Researcher: What surface does the binder cover on our target, a YxeA family protein from Enterococcus?

The target sequence is MLAIKKFMLSLGFFGLLYGGIAYMVYPQTYYVKVTQNGELCNSRIGYKSYYYKVKGYDSNGNEKKIDFSIHPYLNRPIKKNAYLKIIYNNLKQVTTYKEVKKKEVPQKVLNKIKTNYKPANN

The starting 94-residue minibinder is SEEERLKRAQKRFLLRLLVSFIRRLDRIRREDIEKYRRQMEIYERDERERGRMSEEEYERRYRERFFYVYNPEVHEILRRIKRGAVRIHDALVD

The two are predicted to dock like this:
Amino acid sequence: MLAIKKFMLSLGFFGLLYGGIAYMVYPQTYYVKVTQNGELCNSRIGYKSYYYKVKGYDSNGNEKKIDFSIHPYLNRPIKKNAYLKIIYNNLKQVTTYKEVKKKEVPQKVLNKIKTNYKPANN
Amino acid sequence: SEEERLKRAQKRFLLRLLVSFIRRLDRIRREDIEKYRRQMEIYERDERERGRMSEEEYERRYRERFFYVYNPEVHEILRRIKRGAVRIHDALVD
């Protein structure tokens, strides 16, 4: 009786462990239009790197606030108005990024960028 | 007894799950290190060739690359989780 309950609790524990790992490493794709210049920052370990806070959109148009620094060896800003494809997971946050052409960006995302990125004028 | 046979079977099953979990943690860490190492090799190659490369060609290679983000703090977290799992495994084997 007690041994069966311990076994079932142990199985539940492993379910949470495996589910947690799957949740943490599951890749999510976001697209971004870089409309602001990166901020050149010194990190705690002495890098100079451009830092970005951006609004990314998944293929369904769901918005996510994303921040990342470019790779310290590149140490150059991303071109203004460039489109990025970002791969994200909950363990590392941004795992990879790549500049992409506008035609590679899903149309739902392009529509959201048009409505959400218009600057306020005087 | 049959009850003790069942308990041993359950323990073996849990040990197999634990070993599989440890192997998955190791795989995640090794794949992350390998992706970073490949990015560093590409960077080092491009820097060796930079003097024989136009600015346009360098920019084209840059735009065609994925840039992999390395996070050593994540590796320490995974190592700690693995260490705990190994301790549990060793305790169960005894």
């Amino acid at each position: 009786m007690l041994a069966i309950k311990k076994f079932m609790l142990s199985l539940g524990f492993f379910g949470l462990l495996y589910g947690g790992i799957a949740y943490m490493v599951y890749p999510q794709t976001y697209y971004v239009k870089v409309t602001q210049n990166g901020e050149l920052c010194n990190s705690r370990i002495g890098y100079k790197s451009y830092y970005y806070k951006v609004k990314g959109y998944d293929s369904n148009g769901n918005e996510k606030k994303i921040d990342f620094s470019i790779h310290p060896y590149l140490n150059r800003p991303i071109k203004k108005n460039a489109y990025l494809k970002i791969i994200y997971n909950n363990l590392k946050q941004v795992t990879t990024y790549k500049e992409v052409k506008k035609k590679e960006v899903p149309q739902k995302v392009l529509n959201k960028i048009k409505t959400n990125y218009k600057p306020a004028n005087n | 007894s049959e009850e003790e046979r069942l308990k041993r079977a359950q323990k073996r099953f849990l040990l197999r799950l634990l070993v599989s979990f440890i192997r998955r943690l190791d795989r995640i860490r090794r794949e992350d290190i390998e992706k970073y190492r490949r990015q560093m090799e590409i960077y080092e190659r491009d820097e060796r060739e930079r003097g024989r490369m136009s600015e346009e060609e360098y920019e084209r290679r840059y735009r065609e690359r994925f840039f992999y983000v390395y996070n050593p703090e994540v590796h320490e977290i995974l190592r700690r989780i693995k260490r705990g799992a190994v301790r549990i495994h060793d305790a169960l084997v005894d």

Modeller: It covers a greasy helical face, including target F7, F14, Y18 and I21, a loop from H71 to R76, and a stretch from L91 into the strand around Y97. All structures and binding effects here, however plausible, are computed rather than measured. Each design makes one binder edit to the template, meaning the best design so far.

Researcher: Would the binder bind better or worse after E59D?

Modeller: Neither, it is predicted to be similar. In helix 2, E59 forms a salt bridge with target R76. The shorter aspartate pairs with target K79 instead, which may compensate.

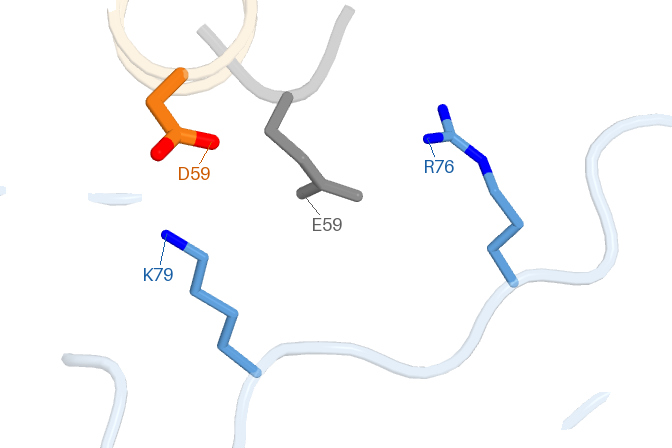
E59D with target R76 and K79, showing the old side chain in gray, the new in orange and target residues in blue. In every panel, a dashed line is a polar contact in that particular model; only those that persist from model to model count as bonds in the text.

Researcher: Q39M: keep or toss, binding-wise?

Modeller: Either. Predicted binding is unaffected, so the template stays. Methionine gives this helix 1 position, previously without a steady partner, a contact with target L74. Binder Y62 loses its own L74 contact, suggesting an even trade.

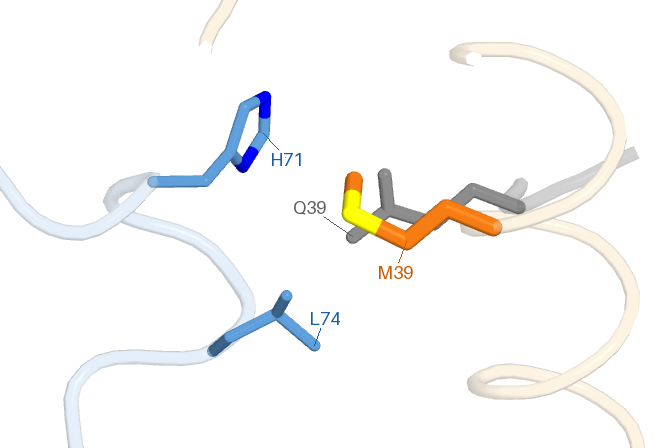
Q39M with target H71 and L74.

Researcher: Does R24F compromise binding relative to the template?

Modeller: Yes, it is predicted to. In helix 1, R24 lies against target I21, and phenylalanine also reaches Y18 and A22. Despite further gains elsewhere, the backbone of binder L17 loses its hydrogen bond to target Y18, perhaps because the bulky ring displaces that tyrosine.

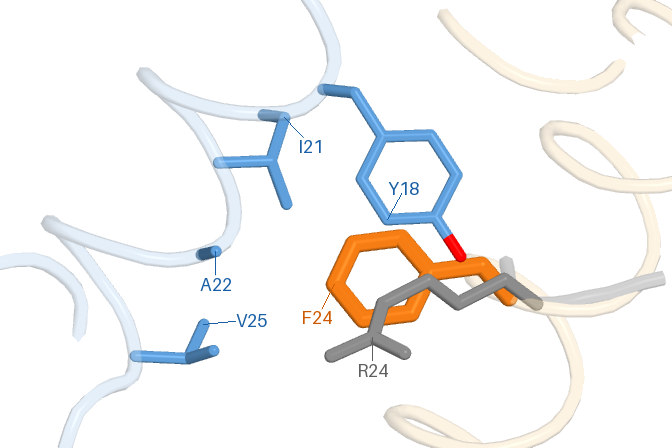
R24F with target Y18, I21, A22 and V25.

Researcher: Rate F67H as positive, negative or null for affinity.

Modeller: Positive, by prediction, so H67 enters the template. Both rings at this loop position rest on target Y97, with a hydrogen bond between the backbones, but histidine leaves target L74. Binder Y36 gains contact with target H71, and binder R63 with target E99. A smaller, more polar ring may let the surrounding interface settle better.

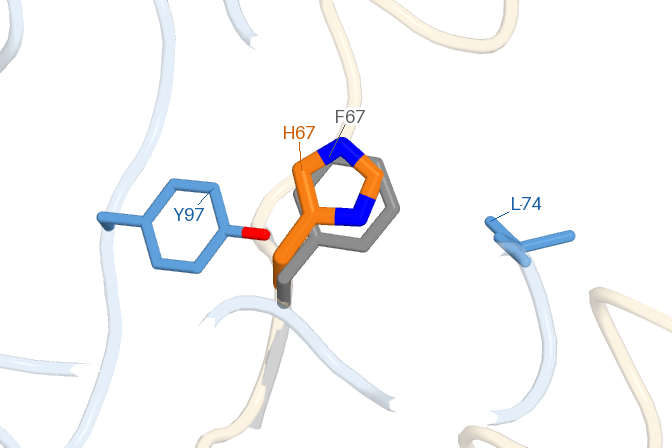
F67H with target L74 and Y97.

Researcher: I'm curious whether F66E leaves the target bound more firmly.

Modeller: No, just as firmly in the model. Loop residue F66 leans on target K98; glutamate retains that contact and hydrogen-bonds to target T96, so the ring seems dispensable. Target R76 also switches salt-bridge partners, from binder E59 to E47.

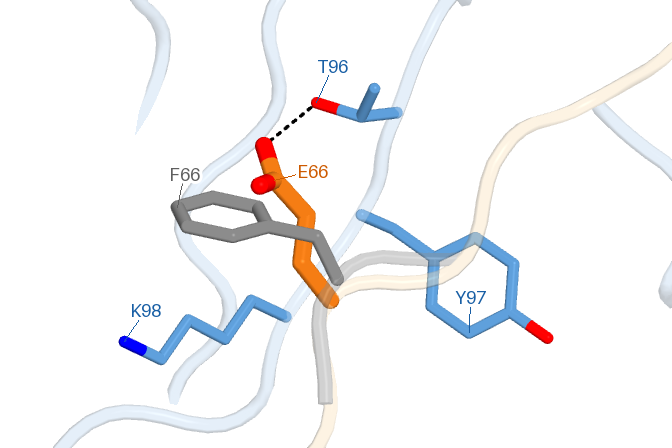
F66E with target T96, Y97 and K98.

Researcher: Categorise M40L: affinity-enhancing, affinity-reducing or affinity-neutral.

Modeller: Affinity-neutral, as computed. From helix 1, M40 meets target H71 and Y73, whereas the shorter, branched leucine only grazes H71. Those methionine contacts apparently contribute little.

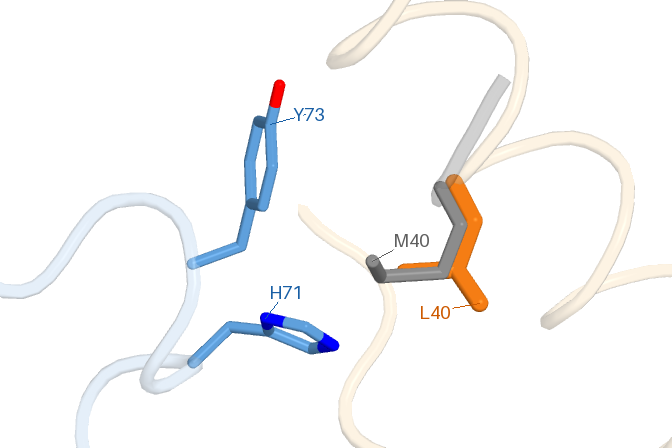
M40L with target H71 and Y73.

Researcher: Would binding be better or worse after Y68I?

Modeller: Neither, it is expected to be similar. Isoleucine preserves this loop position's contact with target T96 but lacks a hydroxyl, and the hydrogen bond to target K92 goes. A new one between binder Y36 and target H71 may offset that.

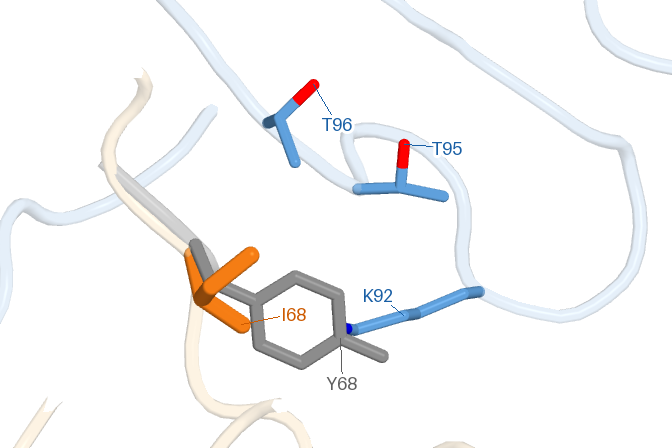
Y68I with target K92, T95 and T96.

Researcher: Keep or toss R63E?

Modeller: Either. Modelled binding is unchanged, and R63 stays. This helix 2 arginine forms a salt bridge with target E99. Glutamate pairs with target R76 and K79 instead but remains near the negative E99, so attraction and repulsion may cancel.

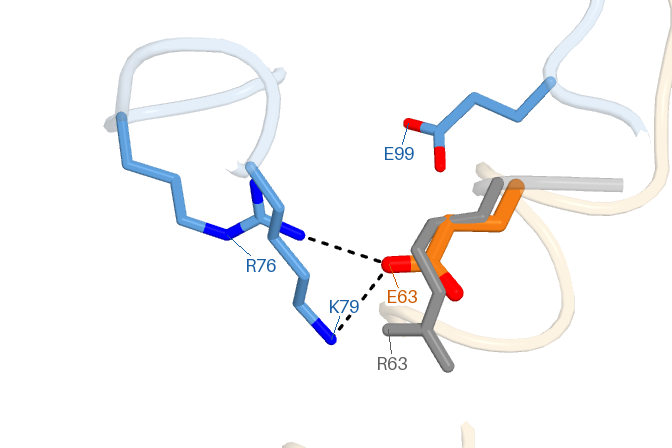
R63E with target R76, K79 and E99.

Researcher: Does R24I compromise binding?

Modeller: No, it matches the template in the predictions. The side chain's contact shifts from target I21 to Y18. Unlike phenylalanine, isoleucine spares the hydrogen bond from binder L17, suggesting that ring shape or bulk, rather than hydrophobicity, is the difficulty here.

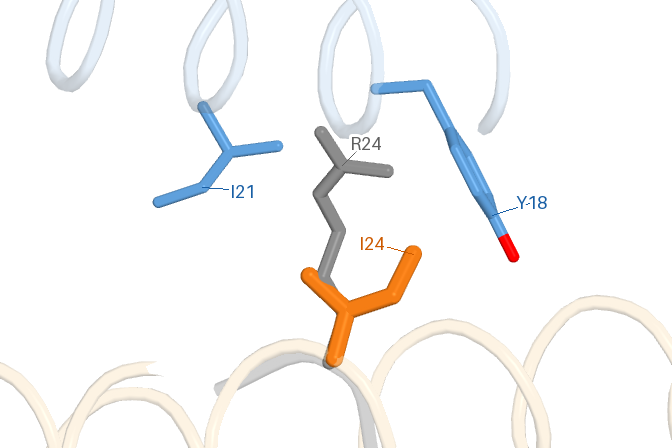
R24I with target Y18 and I21.

Researcher: Is Y58F positive, negative or null for affinity?

Modeller: Null is the prediction. In helix 2, Y58 only brushes target R76. Without the hydroxyl, the ring sits more fully against that arginine, to no evident benefit.

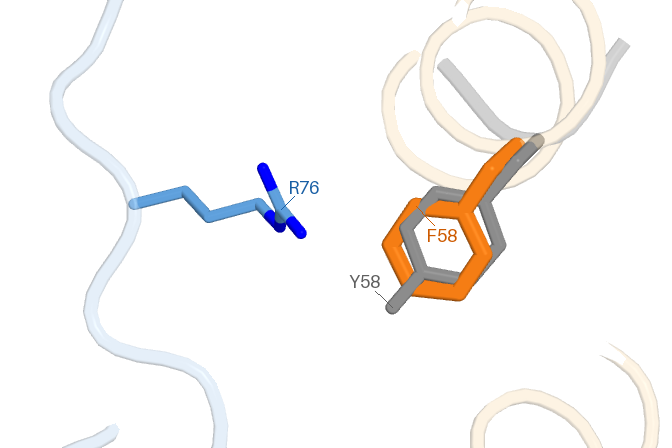
Y58F with target R76.

Researcher: Does M40W hold the target more firmly than the template does?

Modeller: No, about as firmly, as modelled. Tryptophan keeps methionine's contacts with target H71 and Y73 and extends to Y47 and P72, while binder Y36 and N71 also gain contacts. With leucine neutral too, the area covered from here seems to matter little.

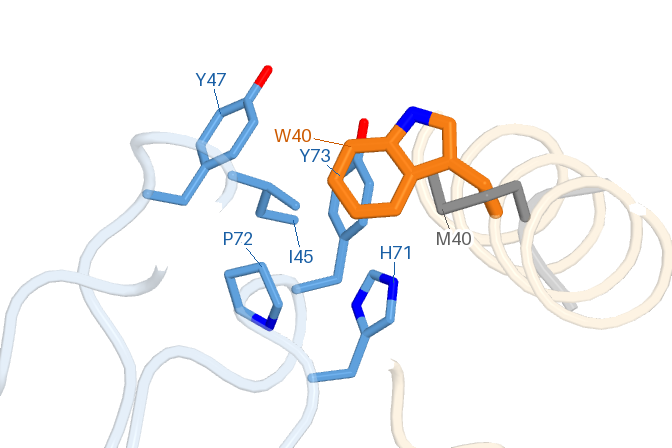
M40W with target I45, Y47, H71, P72 and Y73.

Researcher: How would you categorise E59Y for affinity?

Modeller: Neutral, by prediction. Tyrosine trades the salt bridge with target R76 for packing against R76 and L74, while binder Y36 and Y43 lose contact with target H71 and L74, respectively. A negative charge appears optional at this position.

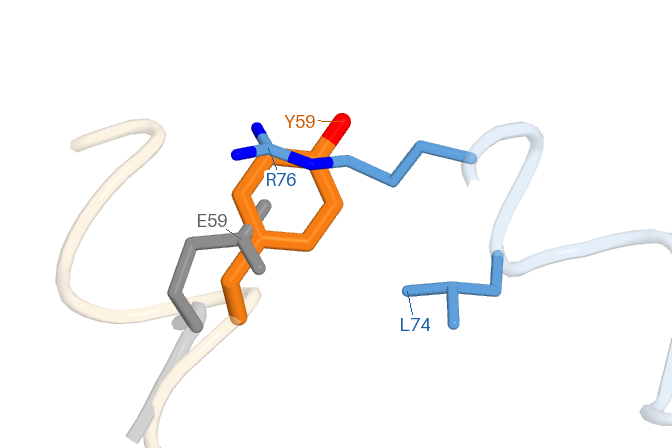
E59Y with target L74 and R76.

Researcher: Would the binder bind better or worse after H67Y?

Modeller: Worse, according to the model. Tyrosine keeps the packing and backbone hydrogen bond with target Y97 and reaches target L74, as phenylalanine does. Both larger rings rank below histidine, which suggests that extra bulk toward L74 is unwelcome from this position.

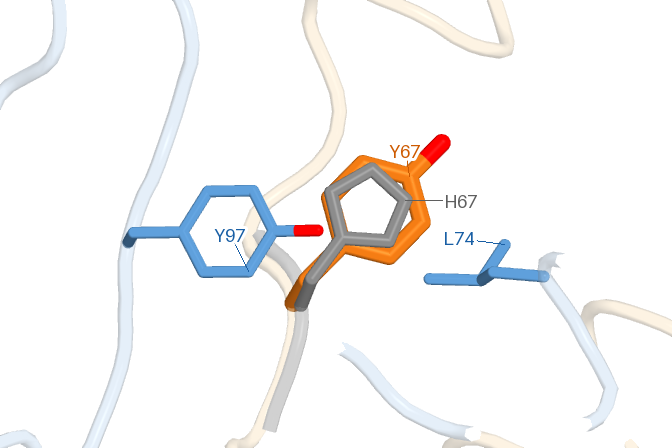
H67Y with target L74 and Y97.

Researcher: R65M: keep or toss?

Modeller: Keep; predicted binding improves, and M65 joins H67 in the template. Both side chains at this loop position merely skim target Y97 and K98, so direct contacts don't explain the gain. It may be indirect: binder Q39, E44 and E47 now meet target H71, Y73 and L74, respectively, and binder R50 no longer sits near the like-charged target R76.

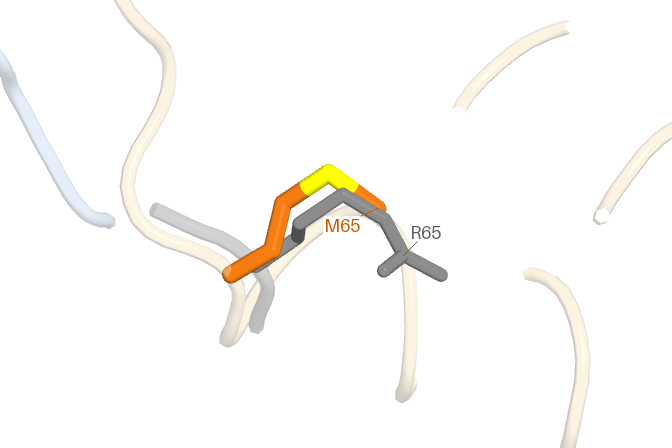
R65M, with no target residue near enough to be drawn.

Researcher: Does V74M compromise binding relative to the template?

Modeller: No, it is a predicted improvement, and the template takes it. Valine and methionine both contact target L91 and K92 from helix 3. The longer, flexible methionine may fit more snugly against the leucine and the lysine's hydrocarbon stem. The gain comes even though binder Y43 and E47 leave target L74.

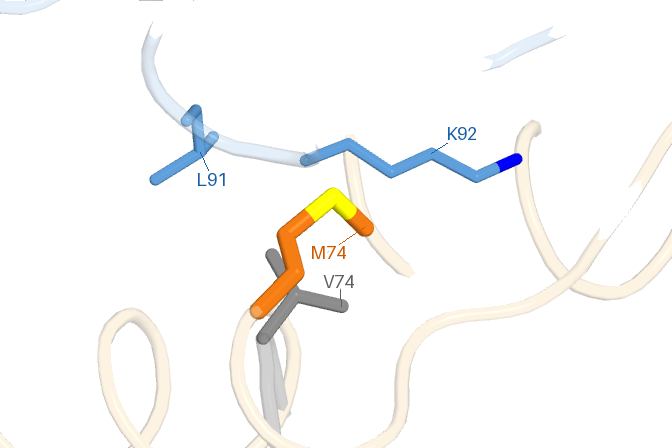
V74M with target L91 and K92.

Researcher: Rate M74G as positive, negative or null for affinity.

Modeller: Negative, as computed. Glycine loses target K92 and scarcely reaches L91. New contacts from binder I28 to target V25 and binder I77 to target L91 apparently cannot replace the missing side chain. Glycine may also loosen the helix.

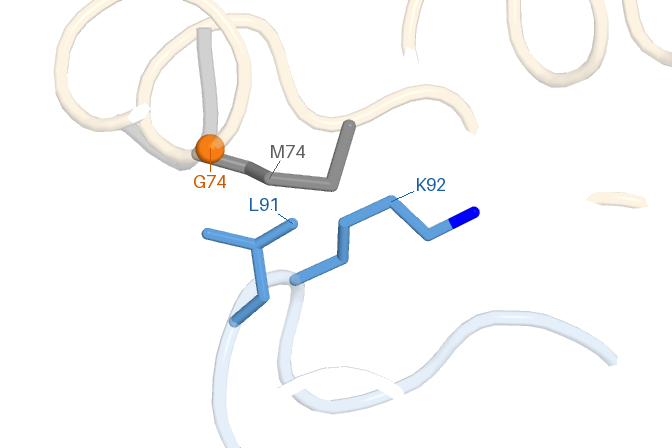
M74G with target L91 and K92.

Researcher: I'd like to know whether L15E leaves the target bound more firmly.

Modeller: No, the expected grip is the same. Neither residue at this helix 1 position steadily touches the target, which probably explains why a charge is tolerated. Binder I77 and I88 pick up target L91 and F13, respectively, without altering the ranking.

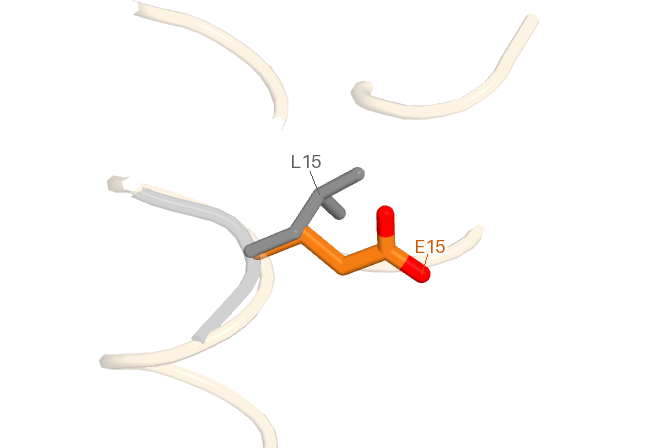
L15E, with no target residue near enough to be drawn.

Researcher: Which design ranks best overall?

Modeller: The one carrying R65M/F67H/V74M. It is predicted to bind far better than the start, and its interface is modelled with confidence.

Its sequence is SEEERLKRAQKRFLLRLLVSFIRRLDRIRREDIEKYRRQMEIYERDERERGRMSEEEYERRYREMFHYVYNPEMHEILRRIKRGAVRIHDALVD

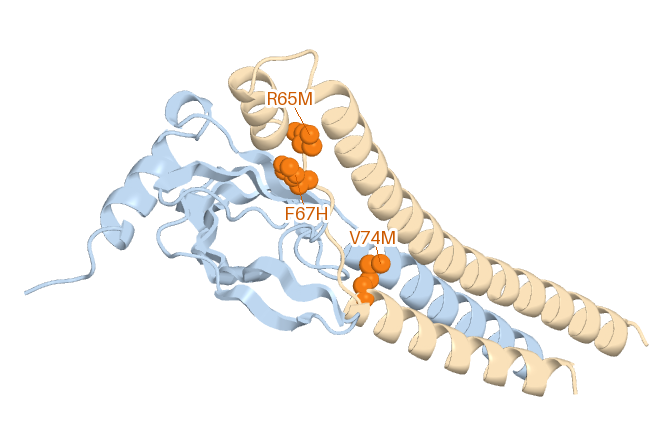
The whole complex, with the target in pale blue, the binder in pale orange and the R65M/F67H/V74M side chains as orange spheres.

Researcher: What does this target want from a binder?

Modeller: The predictions favor a design that lays hydrophobic binder F13, L14, L17, L18, F21 and L25 along the target's helical face, with binder S20 hydrogen-bonding to target Y18 and binder D32 pairing with target K92. Those positions are unedited, so their importance is inferred from contacts alone. In the binder's loop, H67 and V69 pair backbone to backbone with target Y97 and T95.

Among the edited positions, the predictions favor compact, polar histidine at 67, methionine at 74 against target L91 and K92, and methionine over arginine at 65, for less clear reasons. Binder positions 15, 39, 40, 58, 59, 63, 66 and 68 accept the substitutions tried without improving, so an extra contact or salt bridge is not enough in itself. The choices to avoid, as modelled, are phenylalanine or tyrosine at 67, phenylalanine at 24 and glycine at 74.